Mutations in a minibinder designed against McjB

The target was the C-terminal domain-containing protein of the bacterial microcin J25-processing McjB type: MPNLPRTINRLKDPRDLWLFLRILAALIILPRKIKKKAFPDLLNDMNPGISPDAGSPQNLNKTVGFVDTLLKYRFFQSYGKCLLRSLLLFRFLREQGWPVEIHFGVRRTGDGKNEITGHSWLVLSGKPFLETESDEYSFVTTYSYPS

The starting design was a 94-residue helical minibinder: SSLDDIPAGLDSDDPDEVFAALREIVRAGREGELDPEVYARVLRTLERFIEREEAADDDDEDAEERRRRLIELRQLYLIFQLAKYQAEKRRAQQ

Predicted complex (target, then binder):
Amino acid sequence: MPNLPRTINRLKDPRDLWLFLRILAALIILPRKIKKKAFPDLLNDMNPGISPDAGSPQNLNKTVGFVDTLLKYRFFQSYGKCLLRSLLLFRFLREQGWPVEIHFGVRRTGDGKNEITGHSWLVLSGKPFLETESDEYSFVTTYSYPS
Amino acid sequence: SSLDDIPAGLDSDDPDEVFAALREIVRAGREGELDPEVYARVLRTLERFIEREEAADDDDEDAEERRRRLIELRQLYLIFQLAKYQAEKRRAQQ
């Protein structure tokens, strides 16, 4: 199980350290922005445009690793993991040249009850991308961005 | 669907009836355009449930379950805010 001190020890490359600090800062600020902004305006603020540089699988994996490591801590789970994860990955992967979309919608819980829950996820080339609940088939998109 | 077809379950205190109504509204929204007022009613129902959960006594009984339910309700609230925004945009373009 990685923990925060071991993650920091892997950050000897200044570029990786800078990326980690930017993700951490965004994660700290994001719950306040969600509470204070109309949500569509927040999505515009999270969209940096797509870098002209081709996306690197290595940088993608580092970004996912940093986000998932930070979201293991309950302090960072005020809106649950999926919303904050998809927002952070949306922002930082687009900065890195990955033309991901973020989708919002509902899914059924898997226990047979007639409950639904909100879900957000990334889409690349028309397919769910980096989705950690990948075998859930009841996703119903109600909003996509950019549209 | 039209406003006249809004499920009565939105007014229920029974979460199962409310969630069944939410499922029907989501399905109807995918099949055609819904009046933004449909989503506004959903948001008022979710606010009522969120306020109920926030007002609950903070003893240790089921505190983690209440936290999880609040997270889920707040996520649904944001999702339906986006649905309402999209419905308003579509209507303004007509």
């Amino acid at each position: 199980m990685p923990n925060l001190p071991r993650t920091i020890n892997r950050l000897k490359d200044p570029r990786d350290l800078w990326l980690f600090l930017r993700i951490l800062a965004a994660l700290i600020i994001l719950p306040r922005k969600i509470k204070k902004k109309a949500f569509p305006d927040l999505l515009n603020d999270m969209n940096p445009g797509i870098s002209p540089d081709a996306g690197s699988p290595q940088n993608l994996n580092k970004t996912v690793g940093f986000v998932d490591t930070l979201l293991k801590y309950r302090f960072f789970q005020s809106y649950g993991k999926c919303l904050l994860r998809s927002l952070l990955l949306f922002r930082f992967l687009r900065e890195q040249g990955w033309p991901v979309e973020i989708h919002f919608g509902v899914r059924r819980t898997g226990d047979g009850k007639n409950e639904i829950t909100g879900h957000s996820w990334l889409v690349l080339s028309g397919k769910p991308f980096l989705e950690t609940e990948s075998d859930e088939y009841s996703f119903v998109t109600t909003y996509s961005y950019p549209s | 669907s039209s406003l006249d077809d809004i499920p009565a379950g939105l007014d229920s205190d029974d979460p199962d009836e409310v969630f069944a109504a939410l499922r029907e509204i989501v399905r109807a929204g995918r099949e055609g355009e819904l009046d933004p007022e449909v989503y506004a009613r959903v948001l008022r129902t979710l606010e009522r449930f969120i306020e109920r959960e926030e007002a609950a006594d903070d003893d240790d009984e089921d505190a983690e379950e209440r936290r999880r339910r609040l997270i889920e309700l707040r996520q649904l609230y944001l999702i339906f805010q986006l649905a309402k925004y999209q419905a308003e945009k579509r209507r303004a373009q007509q």

The site combined a largely hydrophobic patch (target I34, F39, P40, F104 and Y143) with neighboring strands and loops. The binder's third helix lay along this patch and reached target R74, Y79 and G118, while its first helix met target V106, N114, I116 and V140. All structures and binding effects described here were computed, and none was measured.

The first candidate changed the starting design from F to W at position 19, R to K at 23 and L to Q at 82. Binder F19 had touched target I116, R23 had hydrogen-bonded to target N114, and L82 had rested against target F39, P40, F104 and Y143. Computed binding fell sharply. The pose shifted, with W19 spreading over target V106 to R108, K23 moving to V140 and Q82 finding no stable partner. A polar amide probably suited the hydrophobic patch poorly, though all three mutations may have contributed.

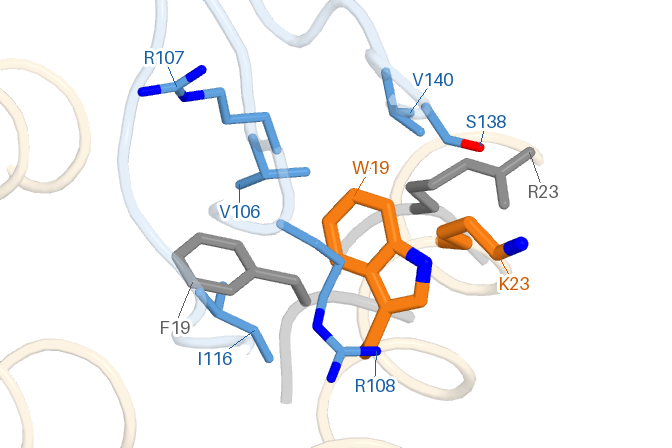
Binder F19 to W and R23 to K in superimposed designs near target V106, R108, I116 and V140, with old side chains gray, new ones orange and target residues blue. The close-ups each come from a single predicted structure, whose polar contacts are dashed; the discussion ignores those that don't recur across predictions.

The next candidate combined F to Y at position 19, L to P at 78 and L to H at 82. Besides the contacts of F19 and L82, this involved the packing of binder L78 on target I34 and Y79. It was a much poorer predicted binder, and no reliable placement emerged. Proline may have disrupted the third helix, and histidine offered the patch a more polar surface.

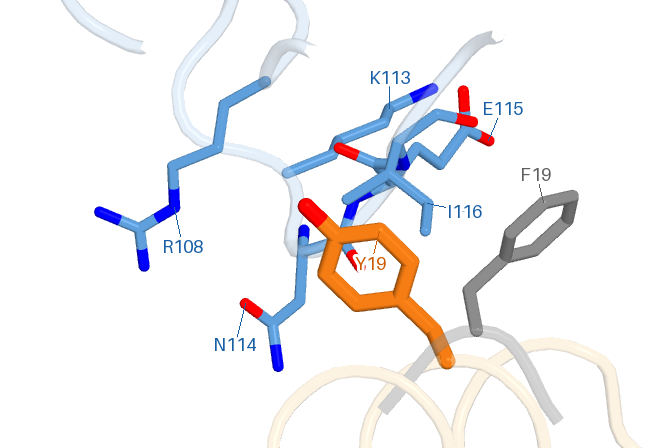
Binder F19 to Y in superimposed designs, near target R108 and K113 to I116.

Another candidate carried R to H at position 23, R to I at 67, L to M at 82 and Y to R at 85. Binder R67 had lain against the like-charged target R74, and Y85 against target P40 and Y143; R23 and L82 were as described. The calculation strongly disfavored it. With no dependable pose, contacts could not identify the cause.

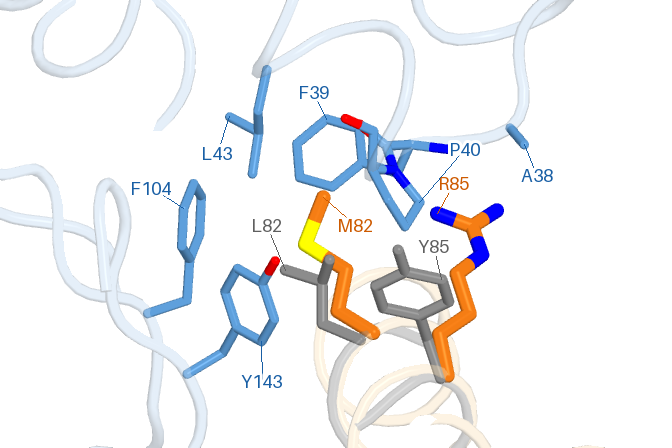
Binder L82 to M and Y85 to R in superimposed designs, near target F39, P40, F104 and Y143.

R to E at position 30 was paired with Q to K at 86, where the old residues had touched target V140 and Y143, respectively. Computed binding went up, and this candidate became the current lead. Both contacts persisted, and binder E30 added a salt bridge to target R108. Reversing the charge near that arginine plausibly helped, although neither mutation was tested alone.

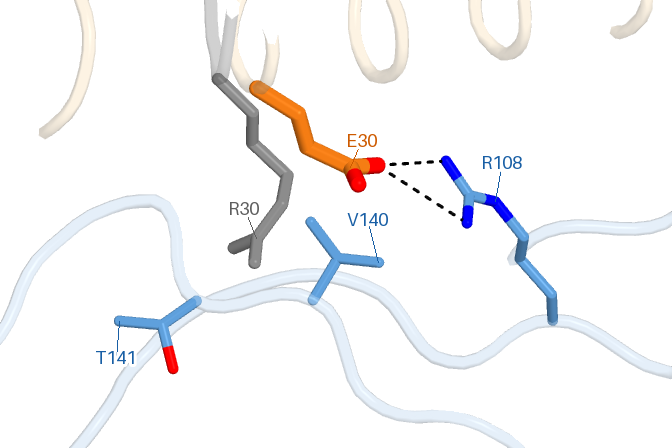
Binder R30 to E, beside target R108, V140 and T141.

The current lead then received R to A at position 23 and K to M at 86. Binder R23 had packed against target N114 and I116, and K86 against target Y143. The result was a poorer predicted binder. M86 stayed on Y143, whereas A23 only grazed I116, suggesting that alanine was too short to hold the target loop.

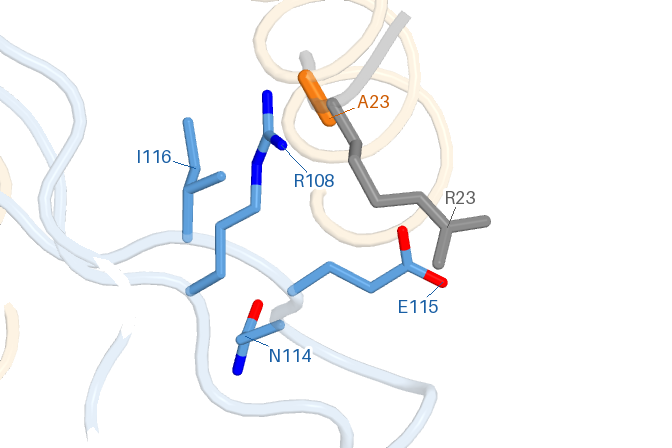
Binder R23 to A, near target R108 and N114 to I116.

L to S at position 22 and Q to H at 75 replaced residues that had brushed target I116 and packed on target G118, respectively. Computed binding dropped steeply. Binder H75 reached target G118 and H119, but S22 had no lasting contact, and binder V26 and I79 lost their packing on target V140 and T142. Removing the leucine may have loosened the binder's own core, though the histidine could not be ruled out.

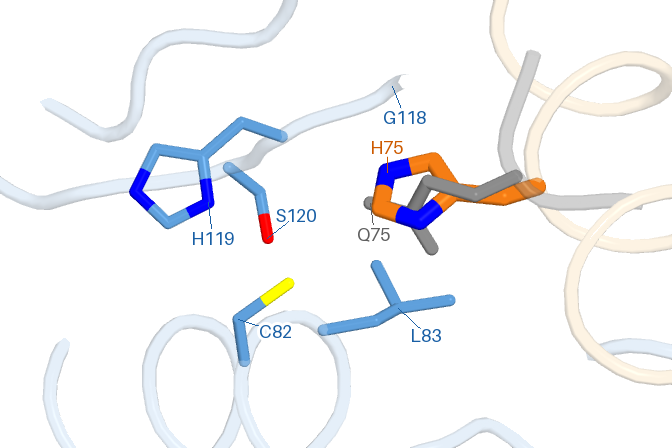
Binder Q75 to H, near target C82, L83, G118 and H119.

The following candidate had D to E at position 59, A to M at 83 and Q to A at 93. Of the old residues, only A83 had approached the target, lightly touching T142. It was favored by the calculation and became the current lead, carrying all three mutations forward. Binder M83 packed on T142, and binder I71 settled against target Y79 and G80, while the E30 salt bridge disappeared. Added packing may explain the gain, but no single mutation could be credited.

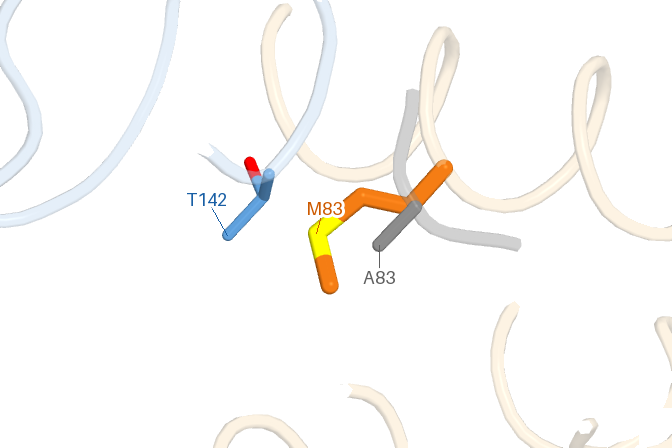
Binder A83 to M, beside target T142.

E to L at position 47, away from the interface, was combined with R to K at 74, where the binder's arginine had rested on target Y79. Computed binding was essentially unchanged, so the current lead stood. The lysine kept that contact, presumably because either long side chain could lie against the ring.

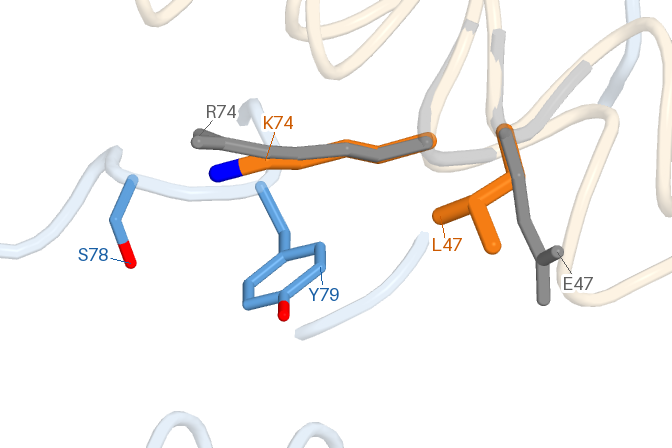
Binder R74 to K and E47 to L, with target S78 and Y79.

D to A at position 16 and E to H at 53 altered two residues with no persistent target contact. The calculation showed no clear preference, and neither was kept. The replacements also stayed clear of the target, which probably explained their lack of effect.

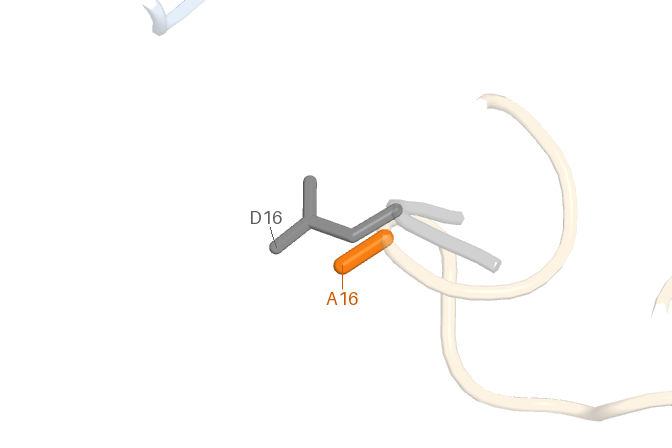
Binder D16 to A, with no target residue close enough to be drawn.

R to T at position 67 and M to S at 83 shortened the side chains touching target R74 and T142. This was about as good a predicted binder as the current lead, which was retained. Binder T67 lost contact, and S83 only skimmed T142. Neither long side chain seemed essential, although relief of repulsion from target R74 could have offset lost packing.

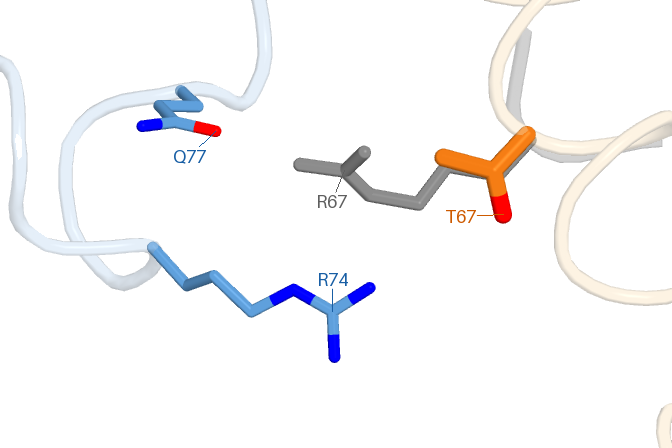
Binder R67 to T, near target R74 and Q77.

A further candidate combined I to T at position 71, R to K at 74, K to E at 84 and Y to H at 85. Binder I71 had touched target Y79 and G80, binder R74 target Y79, and Y85 target P40 and Y143; K84 had no steady partner. Computed binding held level, and the current lead remained. Of these contacts only that with G80 was lost, suggesting that these positions accepted smaller side chains.

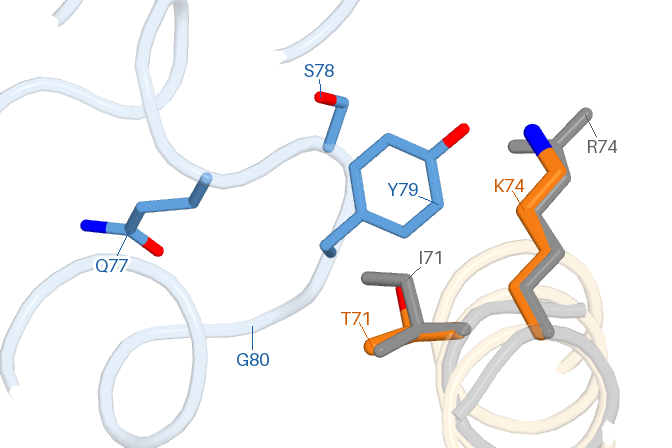
Binder I71 to T and R74 to K, beside target Q77 to G80.

R to K at position 74 and Y to H at 85 then reappeared with V to A at 42 and Q to L at 75. Binder V42 had been off the interface, and Q75 had hydrogen-bonded to the backbone of target Y79. This candidate was a better predicted binder and became the current lead. Binder K74 and H85 preserved the earlier packing, while L75 fitted against target L83, G118 and H119. Since K74 and H85 had appeared without benefit before, hydrophobic packing by L75 was the likeliest cause, though it was not isolated.

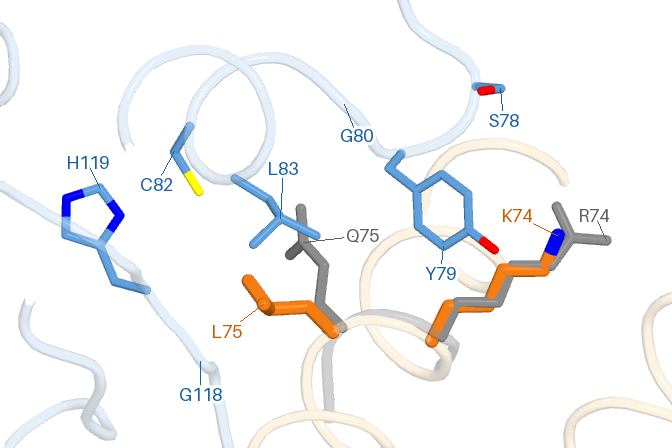
Binder Q75 to L and R74 to K, near target Y79, L83, G118 and H119.

Next came R to L at position 67, F to I at 80 and M to F at 83. Binder R67 had touched target R74 and hydrogen-bonded to the backbone of Q77, M83 had touched target T142, and F80 had no stable target contact. The candidate was heavily disfavored by the calculation and could not be placed reliably. Contacts therefore gave no explanation, though F80 may have supported the binder's fold.

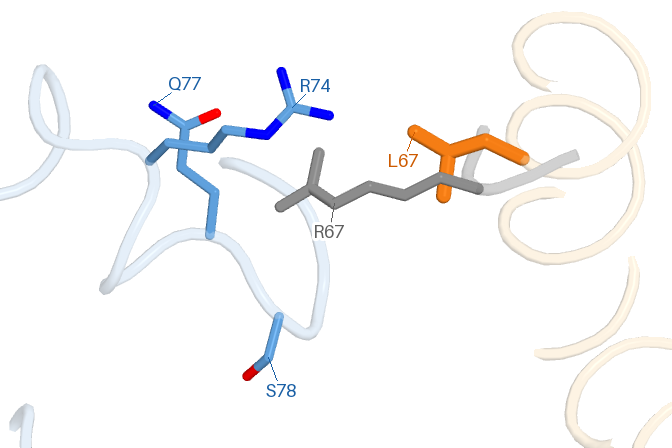
Binder R67 to L in superimposed designs, near target R74, Q77 and S78.

R to M at position 23 was tested with L to I at 82. Binder R23 had hydrogen-bonded to the backbone of target N114 and E115, and L82 had contacted target F39, P40, L43, F104 and Y143. Computed binding went down markedly. M23 packed on I116 without those hydrogen bonds, and I82 no longer reached P40 or L43. Both losses probably mattered, with isoleucine's branching near the backbone fitting the patch less well.

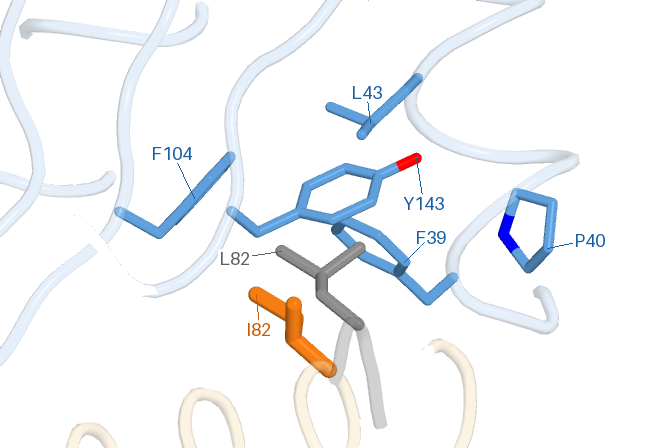
Binder L82 to I, among target F39, P40, L43, F104 and Y143.

Another candidate joined F to Y at position 19, R to D at 67, L to F at 76 and L to S at 82. Binder F19 and L76 had both packed on target I116, with R67 and L82 placed as just described. It proved a far poorer predicted binder. In a displaced pose, Y19 and F76 lost contact, D67 formed a salt bridge with target K35, and S82 hydrogen-bonded to the backbone of target T142. These polar contacts apparently could not replace the hydrophobic packing.

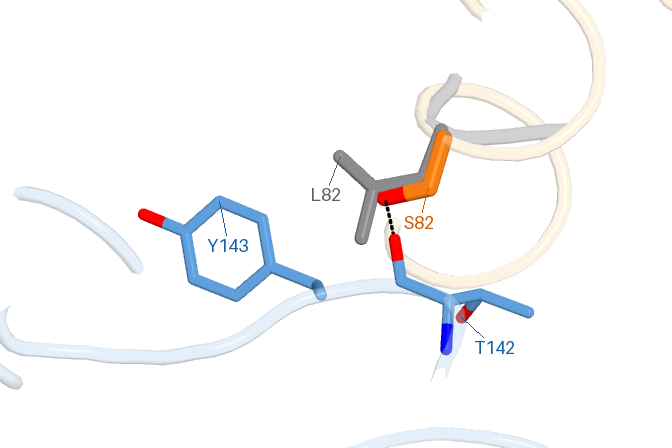
Binder L82 to S in superimposed designs, near target T142 and Y143.

R to D at position 67 was also paired with L to V at 78. Binder R67 had met target R74 and Q77, and L78 target I34, F39 and Y79. Computed binding barely moved, and the current lead stayed. D67 only brushed target R74, while V78 packed on target F39 and F104. Valine seemed an adequate hydrophobic substitute, and D67 was unlikely to have caused the preceding drop by itself.

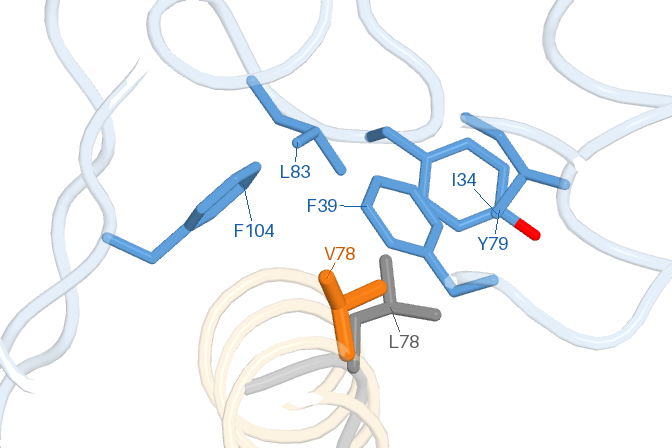
Binder L78 to V, near target I34, F39, Y79, L83 and F104.

The best design was thus the candidate that introduced L75, a much better predicted binder than the starting design. It carried E30, A42, E59, K74, L75, M83, H85, K86 and A93: SSLDDIPAGLDSDDPDEVFAALREIVRAGEEGELDPEVYARALRTLERFIEREEAADDEDEDAEERRRRLIELKLLYLIFQLMKHKAEKRRAAQ

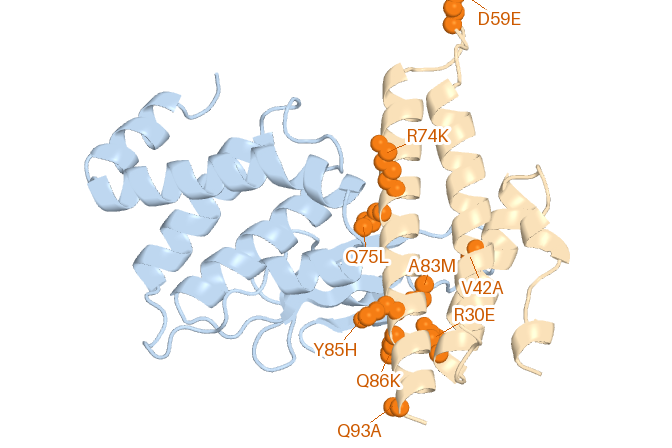
The final complex, with the target pale blue, the binder pale orange and side chains differing from the start as orange spheres.

Overall, the predictions favored a hydrophobic face on the binder's third helix: leucine at 82 against target F39, P40, L43, F104 and Y143, leucine at 75 against target L83, G118 and H119, leucine or valine at 78, and the unchanged I79 on target F104 and G118. Binder F19 and L76 covered target I116, and R23 supplied hydrogen bonds to the backbone of target N114 and E115. At the edges, binder E64 paired with target R74, and positions 74 and 85 accepted arginine or lysine and tyrosine or histidine, respectively. Threonine or aspartate was tolerated at 67.

Every candidate that replaced binder L82, R23 or F19 was disfavored, even with conservative substitutions, although each also carried other mutations. The predictions therefore favored keeping those residues, and avoiding polar side chains on the hydrophobic patch and proline within the third helix.